The target is a DUF7344 domain-containing protein from Halobacteria, or possibly one domain of it. Its binding site is a largely helical surface with an adjoining loop, combining aromatic, small and polar side chains. The binder is a 65-residue helical minibinder.

Target sequence: MADDRFYRALASSHRRRLLYYLLDHEETTVEELASVLSGWEATTAGTMYETEDRSALRLRLLHSHLPQLAETGLITYDSNAGTVRLEPLHPRVTHVIQQSVEAERPEGLG

Starting binder: MITREEIIEKLRELIKAIRDGPGEKARRILKKAVRRFANKQQLTDFYLAASVIYPKEVKEFIKSQ

Predicted complex (target, then binder):
Amino acid sequence: MADDRFYRALASSHRRRLLYYLLDHEETTVEELASVLSGWEATTAGTMYETEDRSALRLRLLHSHLPQLAETGLITYDSNAGTVRLEPLHPRVTHVIQQSVEAERPEGLG
Amino acid sequence: MITREEIIEKLRELIKAIRDGPGEKARRILKKAVRRFANKQQLTDFYLAASVIYPKEVKEFIKSQ
């Protein structure tokens, strides 16, 4: 895949985490994604977010992340219903998503 | 309708299942959140994210429910 839009879509940690979540939750809502990304950000940062920070992330999800992913064909985003669905992915794309997020996870006994 | 206290109890039990290493950071965040009077949305977000960050521990916790 040499599409500039595809490369750009995977350049954001938020978009990679979003896609990773969708690998196990094929269809979800914008609100659930906002929850997952906000909680993930807080855990990575080691401190709880403020309400304004969550609101800003939700707006970026709606106006930047979801449109960019939809342009690549990786997801279908129904803005009226507030639903997000993962499209079938080439196995190489799935692997890239899994590897990028696995590298973020702290080492542990699991 | 779940209350803030109820989500804290669910989180406390989940964090007990998250043991060494990765769980220590999660425990610190929970202690800070409770002390800072984190709202129900913040606690719910943390609970949901745990399923992605600590998948093994969350699966064991869910099975015990």

Every structure and binding outcome here is a prediction, with no measured affinity behind it. Each variant mutates the best design so far, initially the starting binder, and is compared with it.

We begin with R36W and V52P. Binder Arg36, in helix 2, grazes target Thr47 and Met48, while binder Val52, in helix 3, packs against target Tyr20, Tyr21 and Trp40. Predicted binding is sharply reduced, and the complex cannot be modelled reliably. Proline may distort the helix at this aromatic patch, though the bulky tryptophan could also contribute.

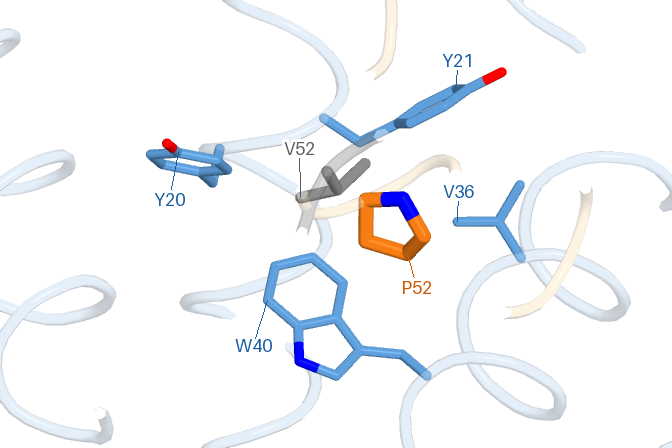
V52P beside target Tyr20, Tyr21, Val36 and Trp40, with the old side chain gray, the new one orange and target residues blue. These views use one predicted model apiece and draw its polar contacts as dashes; the text counts only contacts that most of the models share.

Next come R36K and Q42N. Besides the light contact at position 36, this alters binder Gln42, which lies against target Met48 and Tyr49 and hydrogen-bonds to the latter's backbone. The modelled interaction gets much weaker, with no dependable pose. Asparagine keeps the amide but may be too short to reach that backbone.

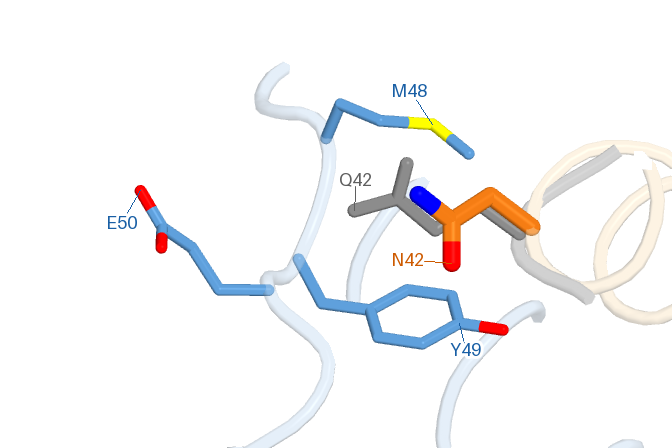
Q42N with target Met48, Tyr49 and Glu50.

Q41T and D45N change two polar residues of helix 3. Binder Gln41 rests on target Arg54; binder Asp45 forms a salt bridge with that arginine and hydrogen-bonds to target Ser35 and Tyr49. The pair is predicted to impair binding severely, and the binder's placement becomes uncertain. Neutral asparagine cannot form the salt bridge, a plausible cause, although threonine also shortens the reach at 41.

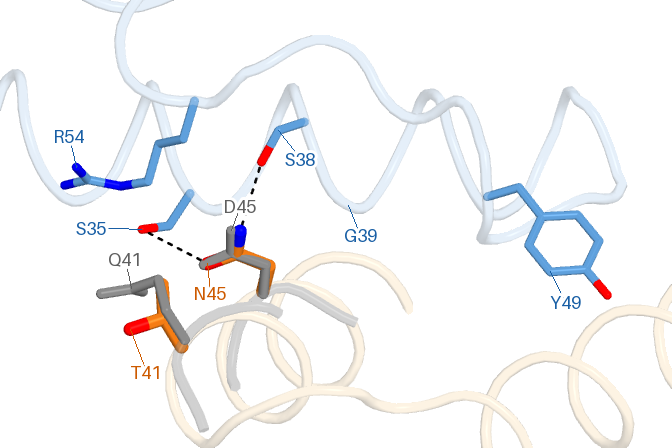
D45N and Q41T near target Ser35, Tyr49 and Arg54.

V52E and I53L alter binder Val52, on the aromatic patch, and Ile53, which touches target Trp40 and Thr43. By the model, this variant is far less likely to bind. No clear pose emerges; burying a carboxylate among aromatic rings is probably costly.

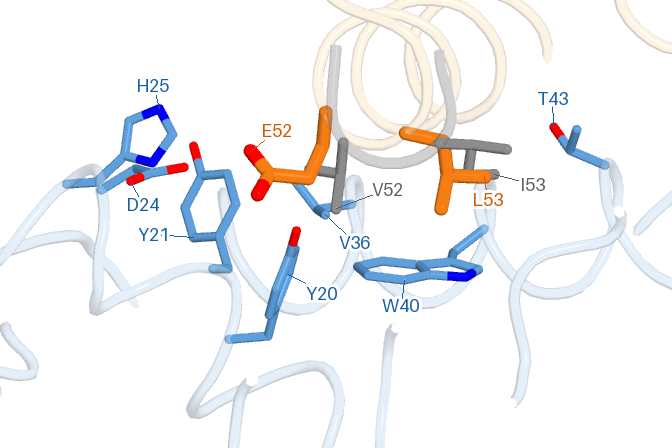
V52E and I53L near target Tyr20, Tyr21, Trp40 and Thr43.

Now take P22D and I29L. Binder Pro22, in a loop, brushes target Gly108, and binder Ile29, in helix 2, meets target Thr43 and Gly46. Predicted binding is reduced, and the pose is unreliable. Either a looser loop or a differently branched side chain might be responsible.

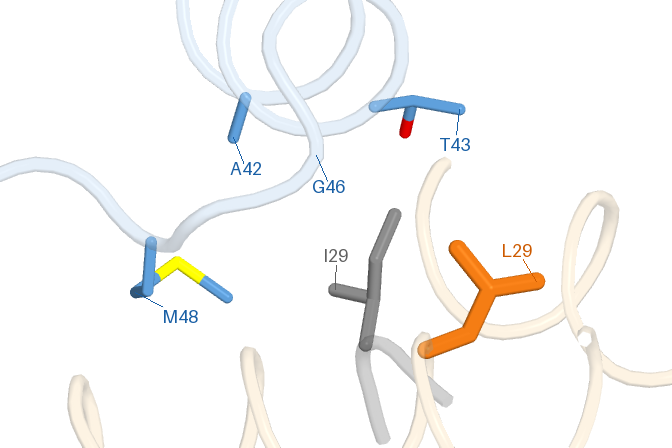
I29L, with the variant laid onto the earlier design's pose, near target Ala42, Thr43, Gly46 and Met48.

I15N and A50F fall in helices 1 and 3, where neither original residue has steady target contact. Together they are predicted to improve binding. Asn15 stays off the interface, while binder Phe50 lightly touches target Thr43 and binder Phe46 now packs on it too. Better coverage of that threonine may explain the gain, though neither mutation is tested alone. Both are carried forward.

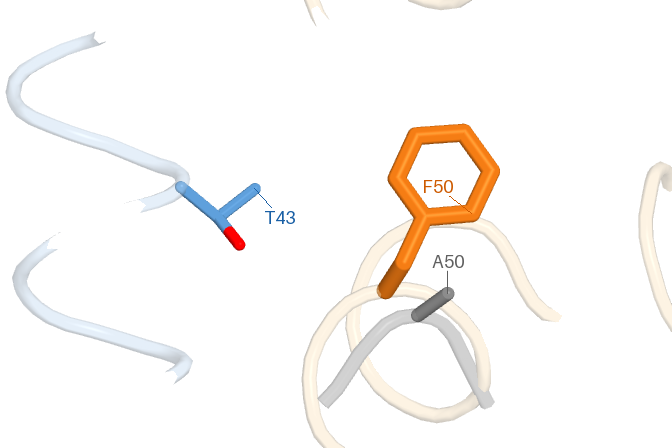
A50F beside target Thr43.

R36K returns with D45E. Binder Arg36 now grazes only target Thr47, and binder Asp45 retains its polar network. The modelled interaction gets weaker, without a trustworthy pose. Glutamate preserves the charge but is longer, suggesting that geometry matters at 45; the lysine, however, may share the blame.

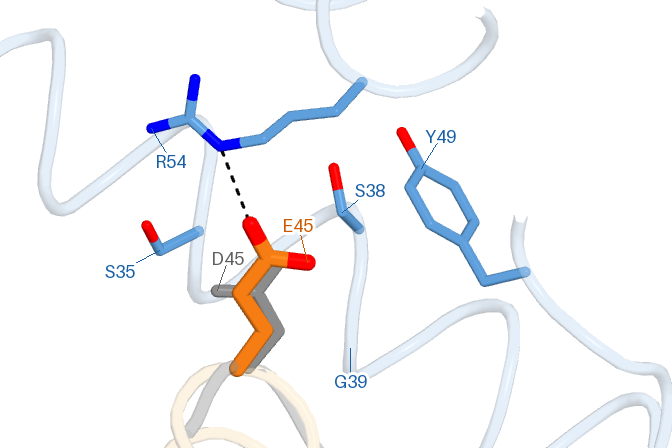
D45E among target Ser35, Tyr49 and Arg54.

D45E is then paired with A49V, changing the same aspartate and binder Ala49, which sits against target Gly39 and Trp40. This is predicted to diminish binding greatly, again leaving the pose unresolved. Helices approach closely at a glycine, so valine may crowd the surface on top of any cost from glutamate.

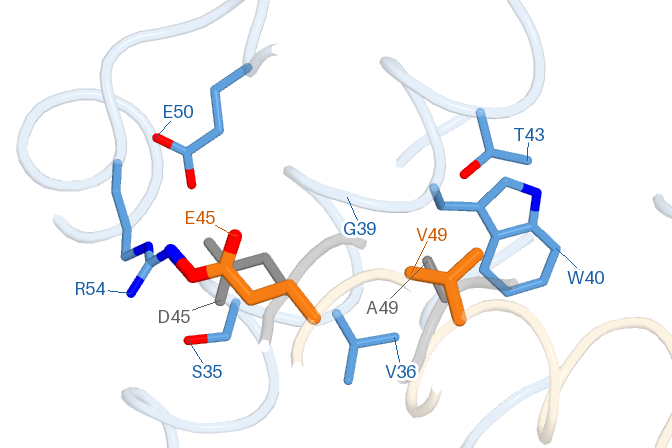
D45E and A49V near target Ser35, Gly39, Trp40 and Arg54.

Consider Q42M and I53W. Binder Gln42 holds the target's Met48–Tyr49 loop, while binder Ile53 touches target Trp40 and Thr43 and makes a backbone hydrogen bond to target Arg105. The variant is less likely to bind, by the model. Met42 keeps the packing without the hydrogen bond, and Trp53 reaches target Trp40, Val101, Glu104, Arg105 and Pro106. The binder shifts: its Gln41 gains a hydrogen bond to target Ser35, but its Phe46 leaves target Thr43 and its Val52 leaves target Tyr21. The large ring may be displacing the helix.

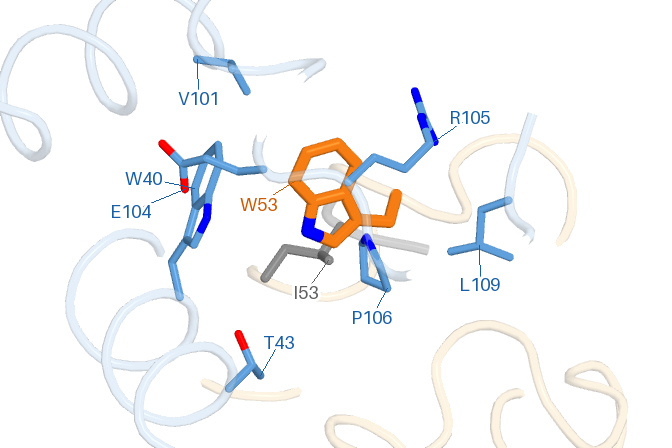
I53W with target Trp40, Thr43, Val101, Glu104, Arg105 and Pro106.

A49G and I53V shrink the two binder residues that contact target Gly39, Trp40 and Thr43 between them. They are predicted to boost binding substantially. Gly49 skims target Val36, Gly39, Trp40 and Thr43, and Val53 packs on target Trp40, Thr43 and Thr44. Binder Gln41 gains a hydrogen bond to target Ser35 and binder Tyr54 meets target Thr43, although binder Gln42 leaves target Met48. Smaller side chains plausibly let the helices settle closer. The credit belongs to the pair, which joins I15N and A50F in the best design so far.

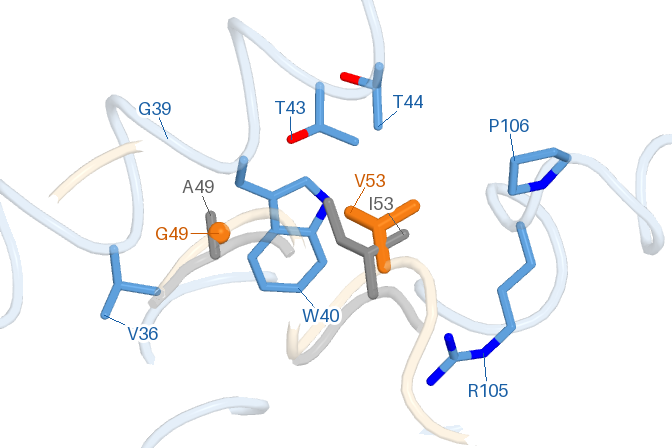
I53V and A49G against target Val36, Gly39, Trp40, Thr43 and Thr44.

In I7F with Q42H, binder Ile7 lies off the interface in helix 1, and binder Gln42 now packs only on target Tyr49. Predicted binding falls steeply. Phe7 makes no steady target contact, His42 touches target Met48 and Tyr49, and binder Phe46 also reaches that methionine. These added contacts do not explain the loss.

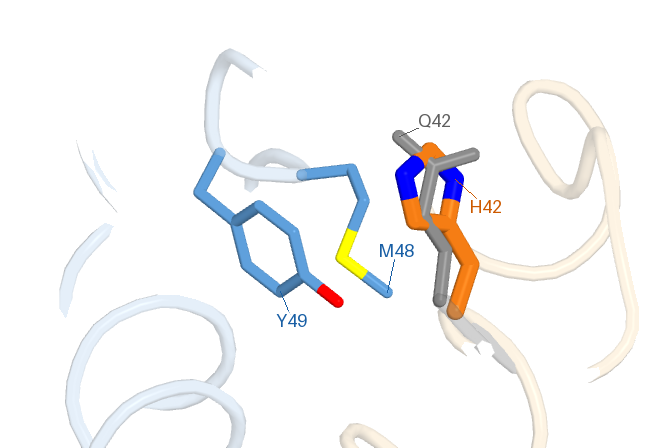
Q42H beside target Met48 and Tyr49.

A33L and F37Y change binder Ala33, which has no steady target contact, and the loop residue Phe37, which nestles against target Ala42, Met48 and Tyr49. The modelled interaction becomes far weaker. Leu33 reaches target Met48 and a few contacts appear elsewhere, but Tyr37 loses its hold on the target. Its hydroxyl may suit this nonpolar spot poorly, or leucine may crowd it out.

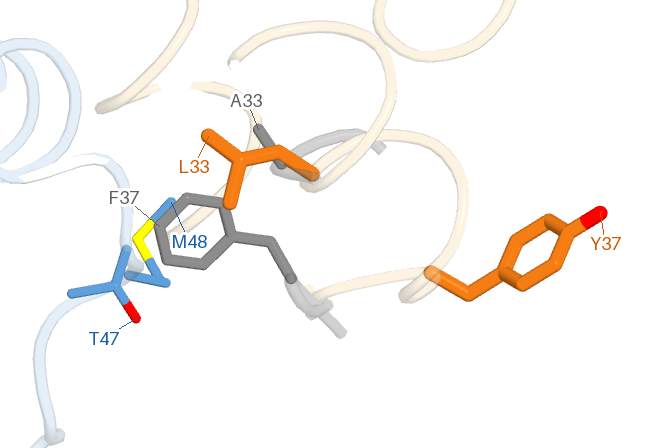
F37Y and A33L near target Thr47 and Met48, with the old binder laid onto the new pose.

L11V and E57L, in helices 1 and 4, replace residues without steady target contact. They are predicted to impair binding heavily. Neither replacement engages the target, and binder Gln42, Asp45 and Phe46 even gain contacts. The interface offers no explanation; the binder's own fold may suffer.

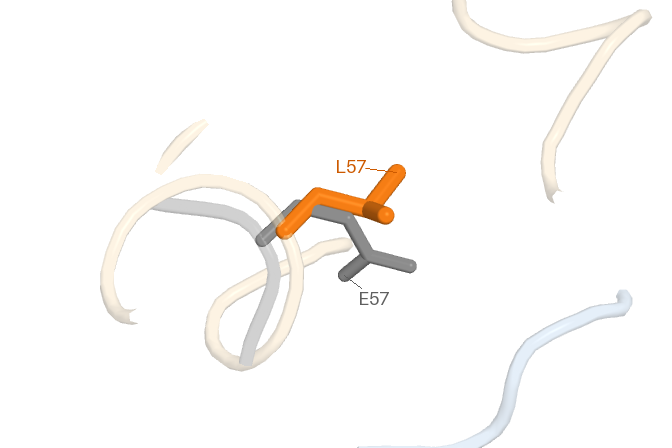
E57L, with no target residue close enough to draw.

R4Q accompanies Q42H next. Binder Arg4 is off the interface in helix 1, and binder Gln42 rests on target Tyr49. Predicted binding is greatly reduced, although Gln4 stays clear and His42 still meets that tyrosine. The contacts leave this unexplained, but a second loss with histidine casts suspicion on it.

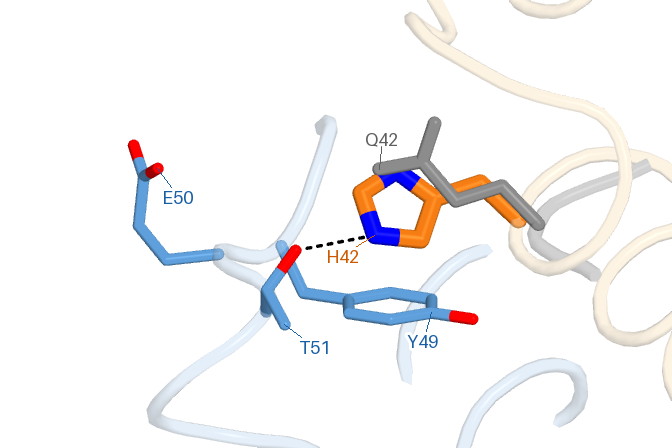
Q42H near target Tyr49, Glu50 and Thr51.

I7F and L11V combine two helix 1 mutations at positions away from the target. The model makes this variant much less likely to bind. Both residues remain off the interface, despite gains elsewhere such as a backbone hydrogen bond from binder Phe50 to target Thr43. Disturbed packing within the binder is a possible cause.

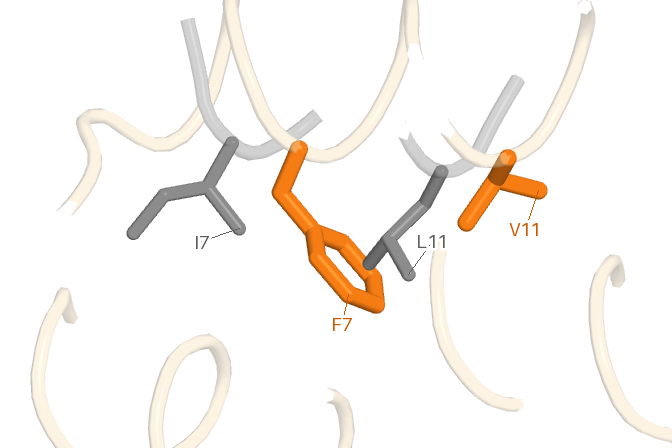
I7F and L11V, with no target residue near enough to draw.

Q42H and L48Y alter binder Gln42, on target Tyr49, and binder Leu48, on target Val36. This pair is predicted to diminish binding. His42 touches target Met48 and Tyr49, and Tyr48 spreads across target Glu32, Ser35 and Val36. Some contacts appear elsewhere, but binder Gln41 loses its hydrogen bond to target Ser35, perhaps crowded by the new ring. Histidine may again contribute.

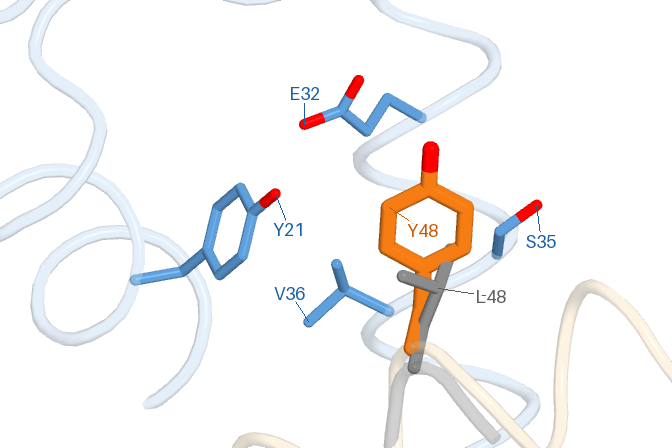
L48Y with target Tyr21, Glu32, Ser35 and Val36.

The best design overall carries I15N, A49G, A50F and I53V. Its predicted binding is much improved over the start, with a confidently modelled interface.

Final binder: MITREEIIEKLRELNKAIRDGPGEKARRILKKAVRRFANKQQLTDFYLGFSVVYPKEVKEFIKSQ

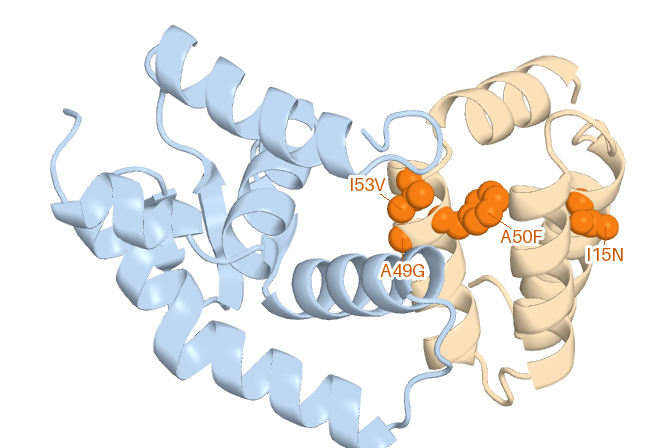
The final complex, with the target pale blue, the binder pale orange and side chains that differ from the start as orange spheres.

For this target, the predictions favor a closely fitting helix 3, with the caveat that all mutations come in pairs. Binder Asp45 supplies a short acidic side chain for target Ser35, Tyr49 and Arg54, supported by glutamines at binder positions 41 and 42. Small residues, binder Gly49 and Val53, suit the surface around target Gly39 and Trp40. Nonpolar binder Val52 covers the aromatic patch, Leu48 meets target Val36, and Phe37 fits against target Ala42, Met48 and Tyr49. Binder Ile29, Phe46 and Tyr54 surround target Thr43, with Phe50 nearby.

The predictions argue against proline or glutamate at binder position 52, extra bulk at 48, 49 or 53, tyrosine at 37, and replacing Asp45 or Gln42. They also favor keeping binder Ile7 and Leu11, since a residue need not touch the target to matter.